Side-chain changes in a minibinder against a Fido domain

The target was a Fido domain-containing protein from the DPANN group of archaea, and the sequence used may be one domain of it. The site was mostly helical, mixing hydrophobic side chains with charged and polar ones.

Target sequence: MLEKNEVIKMKKNGIIILDKEEIIETNKIFNSGKLINESLDFLEAKIKAKKLRKDIKESIAAIACIYWNEIIINHPFIDGNKRTSVEVMLNFLHSNNFRIKCEMNSLIYMSLKIANKDIPQEKLIAWVLEKLEARK

Starting binder, 78 residues: MTKEEKKEALKELLKLADEWLERQGSDDEEFNKKMKKEYDKVMKKYGVKIKVDDPKKVRKAIFNLAFDLAEELDLGKQ

Structure prediction before any mutation:
């Protein structure tokens, strides 16, 4: 039996994927959850099509950065896109038994860099990968 | 709040947010009550009248306010 039946988990090669509804519920924590475009549908398609890397941590880091970057850049919600992107990324890591070891200030600052298009995707992935730890 | 008070409030809120980040996947009643006490101290210190009665909601309030202050202070550099 699913723990609360509201959480239907999608998987991609054993990696738990957050669906559109979970992302909307996350934004509702900070704002209305109201969408202003269709970018979340493209986000889901992008993750489903993502070619996985050899190492599971690298794949997790890459997918985490897709959530983080795409929500900020494509701005699916009326407001709260940066904080939603961080929370979605953290929820994704947690669901897959990972955590990011860094300061909250770093997450906020990197979010501002993403919004200003000041960081290449591969550099963001490397940054996340270096701070990624398995949860115990 | 003055600009200097916002900077100091942000530092204190980030310390609280770091405690949650360190405890990812651990969300017990006693920790939430501790964090609410610390949040309330910060709000009282800076005269902020934002009330969060439910300790389970304090994490989000800290995160929200820290993001708001950081964005405001970053834009204020312009």

The binder met the target mainly through its first and third helices. All structures and binding effects described here were computed, not measured. Each mutant was compared with the parent sequence, meaning the best binder up to that point, and every change was made in the binder.

The first mutant, V48I, altered a loop residue with no lasting target contact. It ranked about the same and was not kept. The isoleucine made no steady contact either.

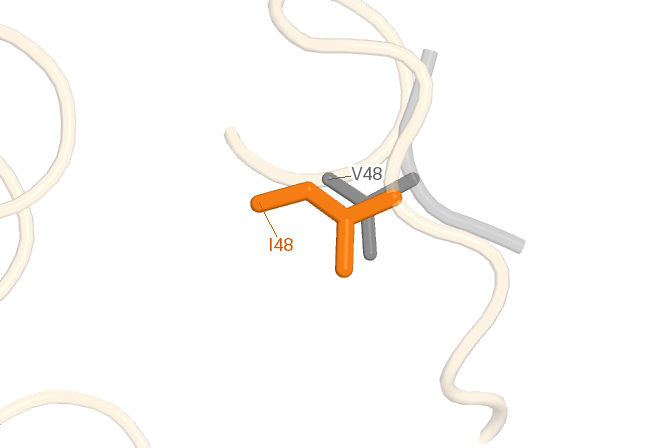
V48I with no target residue near enough to draw; close-ups show old side chains in gray, new ones in orange and target residues in blue. Dashes in these pictures mark polar contacts in a single prediction; the text counts only contacts that most of the models share.

R59P, F63L and N64S came together in helix 3. R59 had paired with target E87, F63 had packed on target F30, R83, V86 and M104, and N64 had touched F30 and hydrogen-bonded to R83. Computed binding was essentially unchanged, so the parent sequence stayed. P59 lost the salt bridge, L63 kept only M104, and S64 still bonded to R83. New packing of binder W20 on target L90 and M104 may have offset the losses.

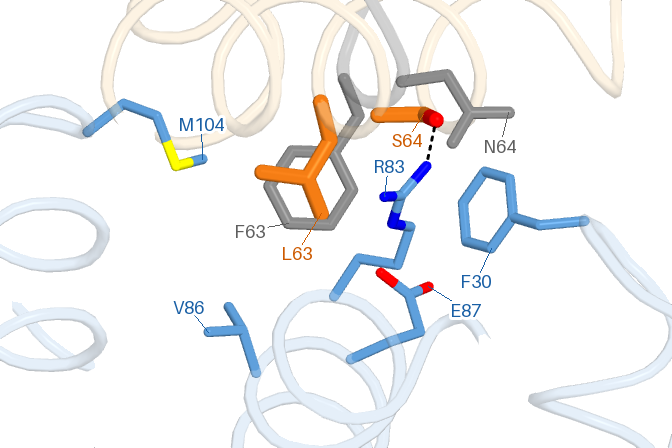
F63L and N64S with target F30, R83, V86, E87 and M104.

Next came E22Q, D68E, E71D and D74Q. The first three positions had formed salt bridges with target R99, R83, and both K82 and R83, respectively, while D74 lay on target L112. The mutant ranked worse. All those bridges disappeared, even where the charge was preserved, suggesting that side-chain length mattered too.

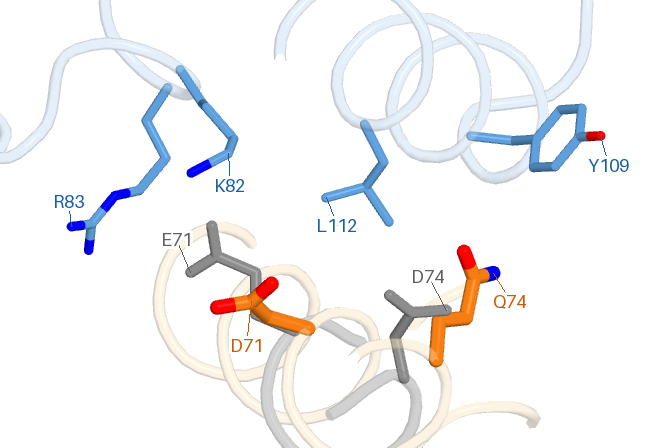
E71D and D74Q with target K82, R83, Y109 and L112.

D18V replaced a helix 1 aspartate that rested on target E103 and hydrogen-bonded to the backbone of target M104. Computed binding went down sharply, and no reliable complex emerged. Valine's side chain cannot form that bond, which probably helped position the helix.

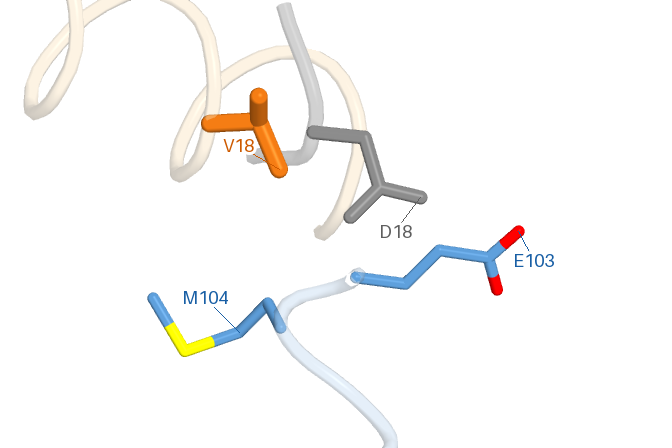
D18V with target E103 and M104.

Another mutant combined L21Y, E22R, F63H and D74E. L21 had nestled among target L90, C102, E103, M104 and L107, while the others held the R99 bridge, the patch around F30 and the L112 contact. It was predicted to bind much more weakly, with no trustworthy placement. Crowding at position 21 or repulsion between binder R22 and target R99 could have contributed.

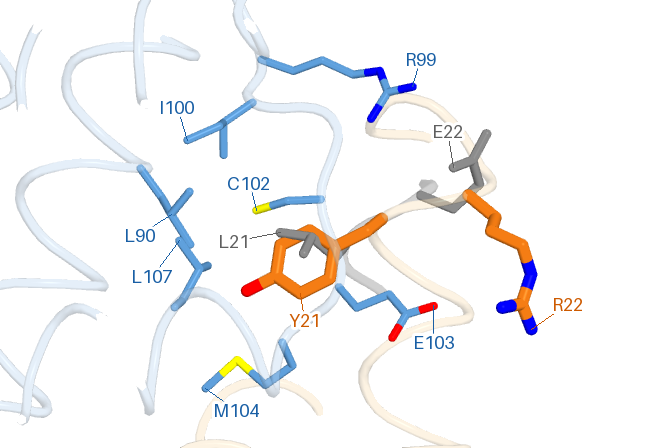
L21Y and E22R with target L90, R99, C102, M104 and L107.

L10Y, Q24Y and F63L followed. L10 had no steady partner, Q24 touched target R99 and bonded to the I100 backbone, and F63 covered the patch around target F30. This mutant ranked far better and became the parent sequence. Y10 hydrogen-bonded to target N105 and packed on I108. Y24 lay against target E87, L90, N91 and H94, bonding to E87 and the N91 backbone, while L63 retained F30 and M104. The tyrosines plausibly helped by pairing a broad ring with a hydroxyl, though neither was added alone.

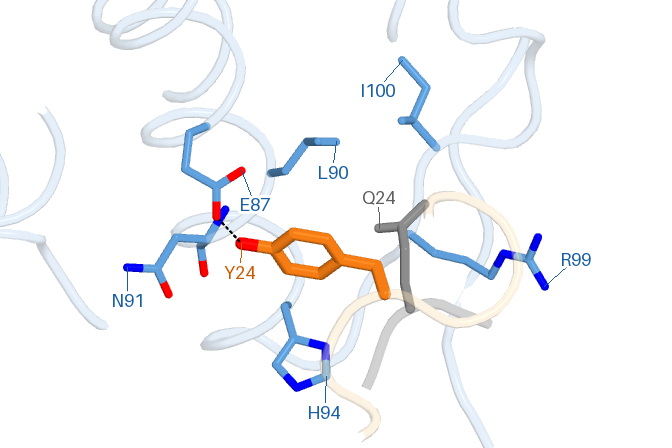
Q24Y with target E87, L90, N91, H94, R99 and I100.

S26I changed a loop serine that had no regular partner on the target. The ranking hardly moved, and the change was dropped. Isoleucine found no partner either.

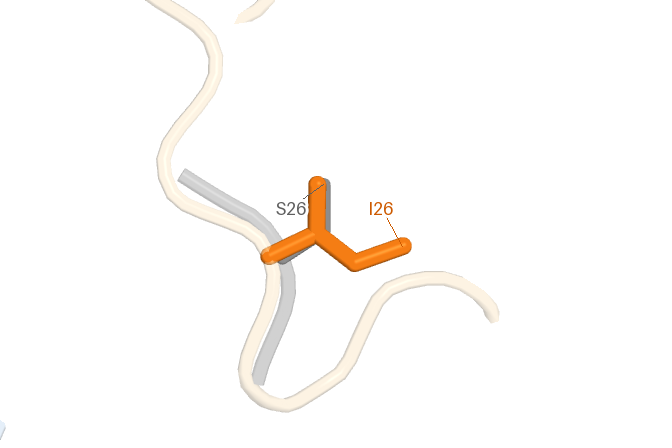
S26I with no target residue near enough to draw.

E22I, Y24L and D68E altered the bridge to target R99, the tyrosine beside target E87 and N91, and the bridge to target R83. Computed binding fell steeply. I22 and L24 only grazed the target, and E68 had no stable contact. Losing polar bonds at all three positions was the likely cause.

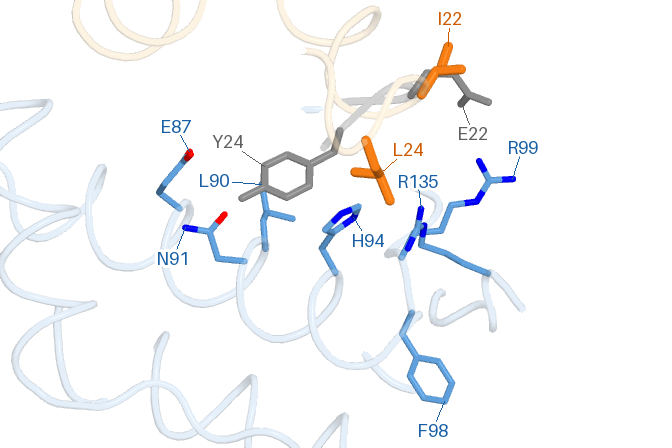
Y24L and E22I with target E87, L90, N91, H94 and R99.

D18L returned to the aspartate that bonded to the target M104 backbone and sat near the like charge of target E103. The mutant ranked far worse and could not be placed with confidence. As with valine, the hydrogen bond seemed to matter more than relief from repulsion.

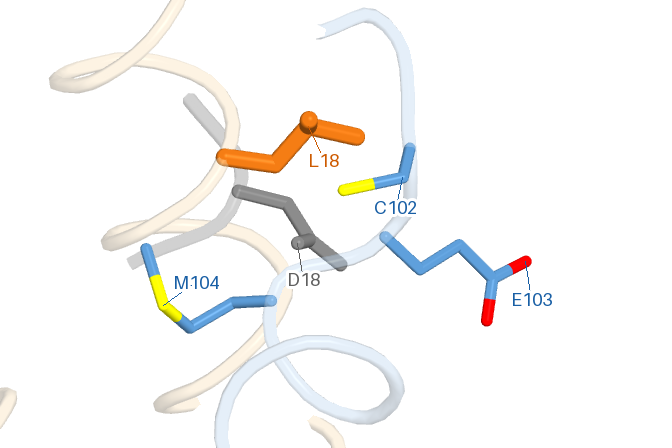
D18L with target C102, E103 and M104.

L21Q, F67S and D68E were then combined. L21 had occupied the hollow by target L90 and L107, F67 had spanned target K82, R83, V86 and I108, and D68 had paired with R83. Predicted binding was much weaker, and the binder's position was uncertain. Making two hydrophobic contacts polar probably removed important packing.

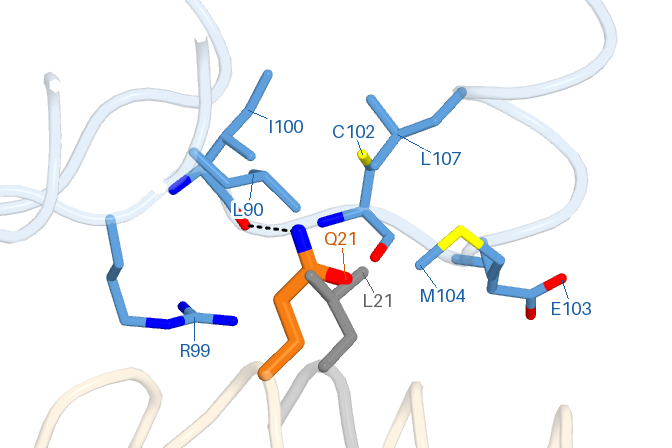
L21Q with target L90, C102, M104 and L107.

In A17L, K60F, A70W and E71W, the original residues had respectively touched target M104, packed on I29 and F30, brushed I108 and L112, and paired with K82. The mutant ranked far worse. F60 added target E87, and W70 spread over target N105, I108, Y109 and L112, but the K82 bridge vanished and binder Y10, L14 and D18 each lost a contact. The added bulk may have displaced helix 1.

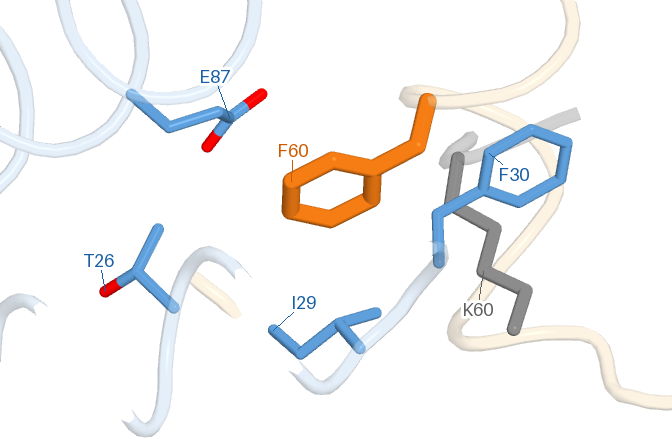
K60F with target T26, I29, F30 and E87.

The next set was A17N, R59K, E71K and L75E. A17 had touched target M104, R59 and E71 had bridged to target E87 and K82, and L75 had skimmed target Y109 and L112. Computed binding dropped a long way. N17 still met M104, but the other three made no steady contact. Both bridges were gone, and target K82 may have repelled the lysine at 71.

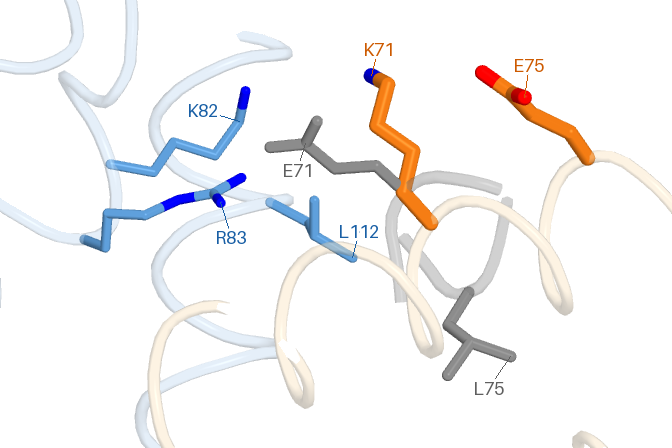
E71K and L75E with target K82, R83 and L112.

K60Y changed only the lysine lying on target I29 and F30. The mutant was predicted to bind more tightly and became the parent sequence. Tyrosine touched the same two residues, so the contacts alone did not explain the gain, but a ring probably suited this hydrophobic surface better. The earlier phenylalanine here could not be judged apart from its companion changes.

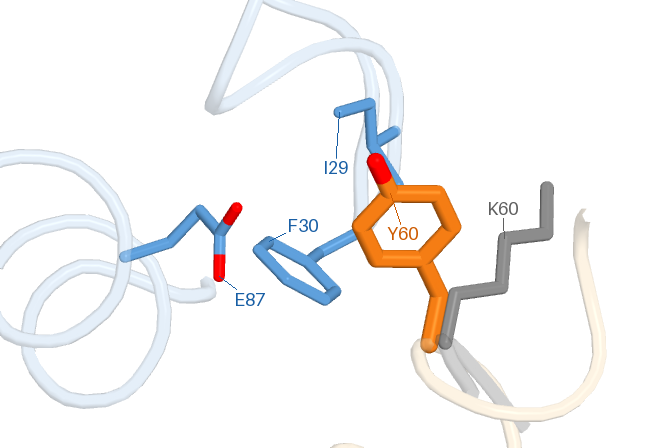
K60Y with target I29, F30 and E87.

L21A, N64D and E71Y altered the leucine in the target's L90 hollow, the asparagine contacting target F30 and R83, and the glutamate paired with target K82. The result ranked far worse. D64 gained a salt bridge to R83, but A21 left the hollow and Y71 had no stable partner. Those losses apparently outweighed the new bridge.

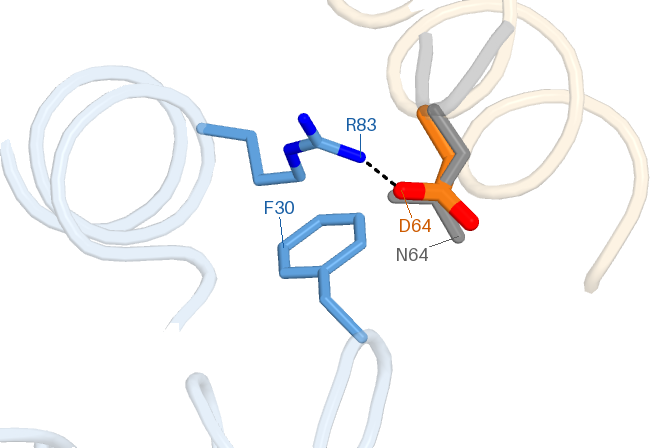
N64D with target F30 and R83.

M43L, R59P, N64S and D74E came next. M43 and D74 had no steady target contact, R59 paired with target E87, and N64 met target F30 and R83. Computed binding went up, and all four changes entered the parent sequence. P59 gave up the bridge, while binder Y60 now packed on E87 and hydrogen-bonded to it. S64 kept a backbone hydrogen bond with R83, which binder L63 also reached. R59P and N64S had been part of a neutral mutant before Y60 arrived, so removing the arginine may have freed E87 for the tyrosine, though this was not isolated.

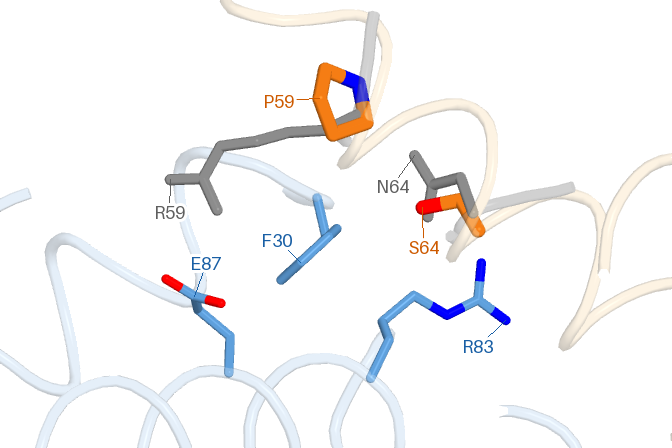
N64S and R59P with target F30, R83 and E87.

Y10K, Y24F, M35K and L63K were tried together. The tyrosines had bonded to target N105 and to target E87 and N91, M35 had no steady contact, and L63 packed on target F30, R83 and M104. The mutant was predicted to bind far more weakly, without a dependable binding mode. Losing both hydroxyls or placing a charge on a largely hydrophobic patch could have been responsible.

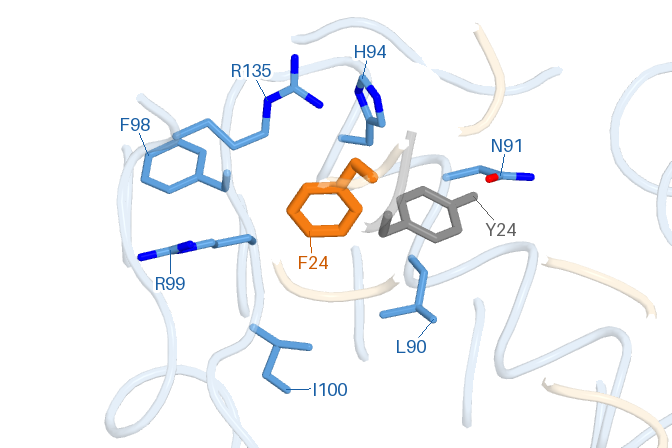
Y24F with target L90, N91, H94 and R99.

In Y10S, L14Y, A17V and G76V, Y10 had contacted target N105 and I108, L14 target M104 and N105, and A17 target M104, while G76 made a backbone hydrogen bond with target N116. This mutant ranked worse. Y14 reached N105 and I108 and V17 stayed on M104, but S10 and V76 lost their partners. Moving the tyrosine one turn along apparently did not compensate.

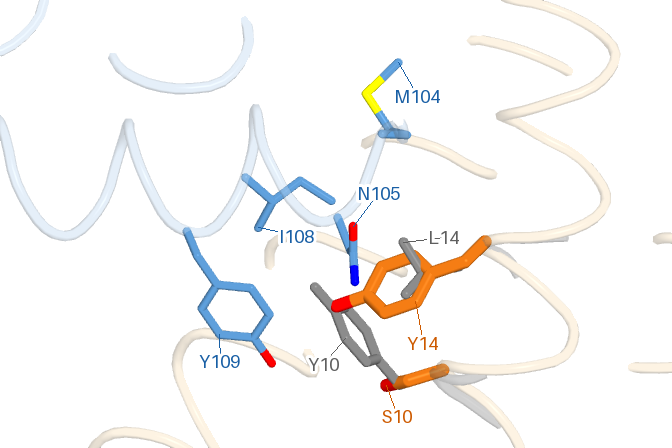
L14Y and Y10S with target M104, N105, I108 and Y109.

A17G, F67L and L75I altered the alanine on target M104, the ring spanning target K82, R83, V86, I108 and S111, and a leucine grazing target Y109 and L112. Computed binding went down. G17 scarcely reached M104, L67 lost V86 and S111, and I75 only brushed Y109. Binder L63 also left target F30 and M104, suggesting looser central packing despite new contacts around target I29 and F30.

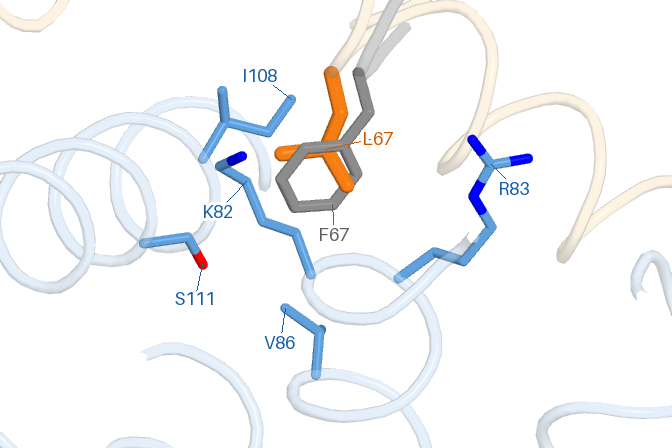
F67L with target K82, R83, V86, I108 and S111.

The best design carried L10Y, Q24Y, M43L, R59P, K60Y, F63L, N64S and D74E. It ranked far better than the start, and its predicted interface was confident.

Final binder: MTKEEKKEAYKELLKLADEWLERYGSDDEEFNKKMKKEYDKVLKKYGVKIKVDDPKKVPYAILSLAFDLAEELELGKQ

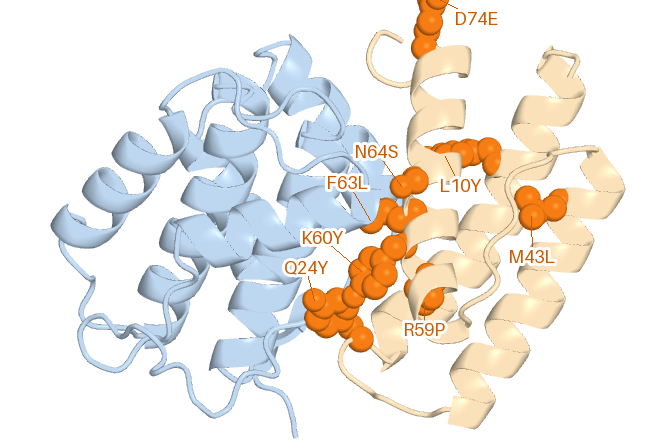
The final complex, with the target pale blue, the binder pale orange and side chains differing from the start as orange spheres.

The predictions favored a hydrophobic center around target L90, M104, L107 and I108, covered by binder L14, A17, W20, L21, L63 and F67. Around it they favored tyrosines at binder positions 10, 24 and 60, reaching target N105, the surface around E87 and N91, and I29 and F30. Aspartate at 18 supplied a hydrogen bond to the target M104 backbone, while binder E22, D68 and E71 matched target R99, R83 and K82. Serine sufficed at 64, and the R59 bridge was dispensable.

The clearest thing to avoid was a hydrophobic replacement for D18. The predictions also disfavored mutants that replaced L21 or Y24, shrank F67, lengthened D68, removed the acids at 22 or 71, or added several bulky residues at once, although that evidence came only from combined changes.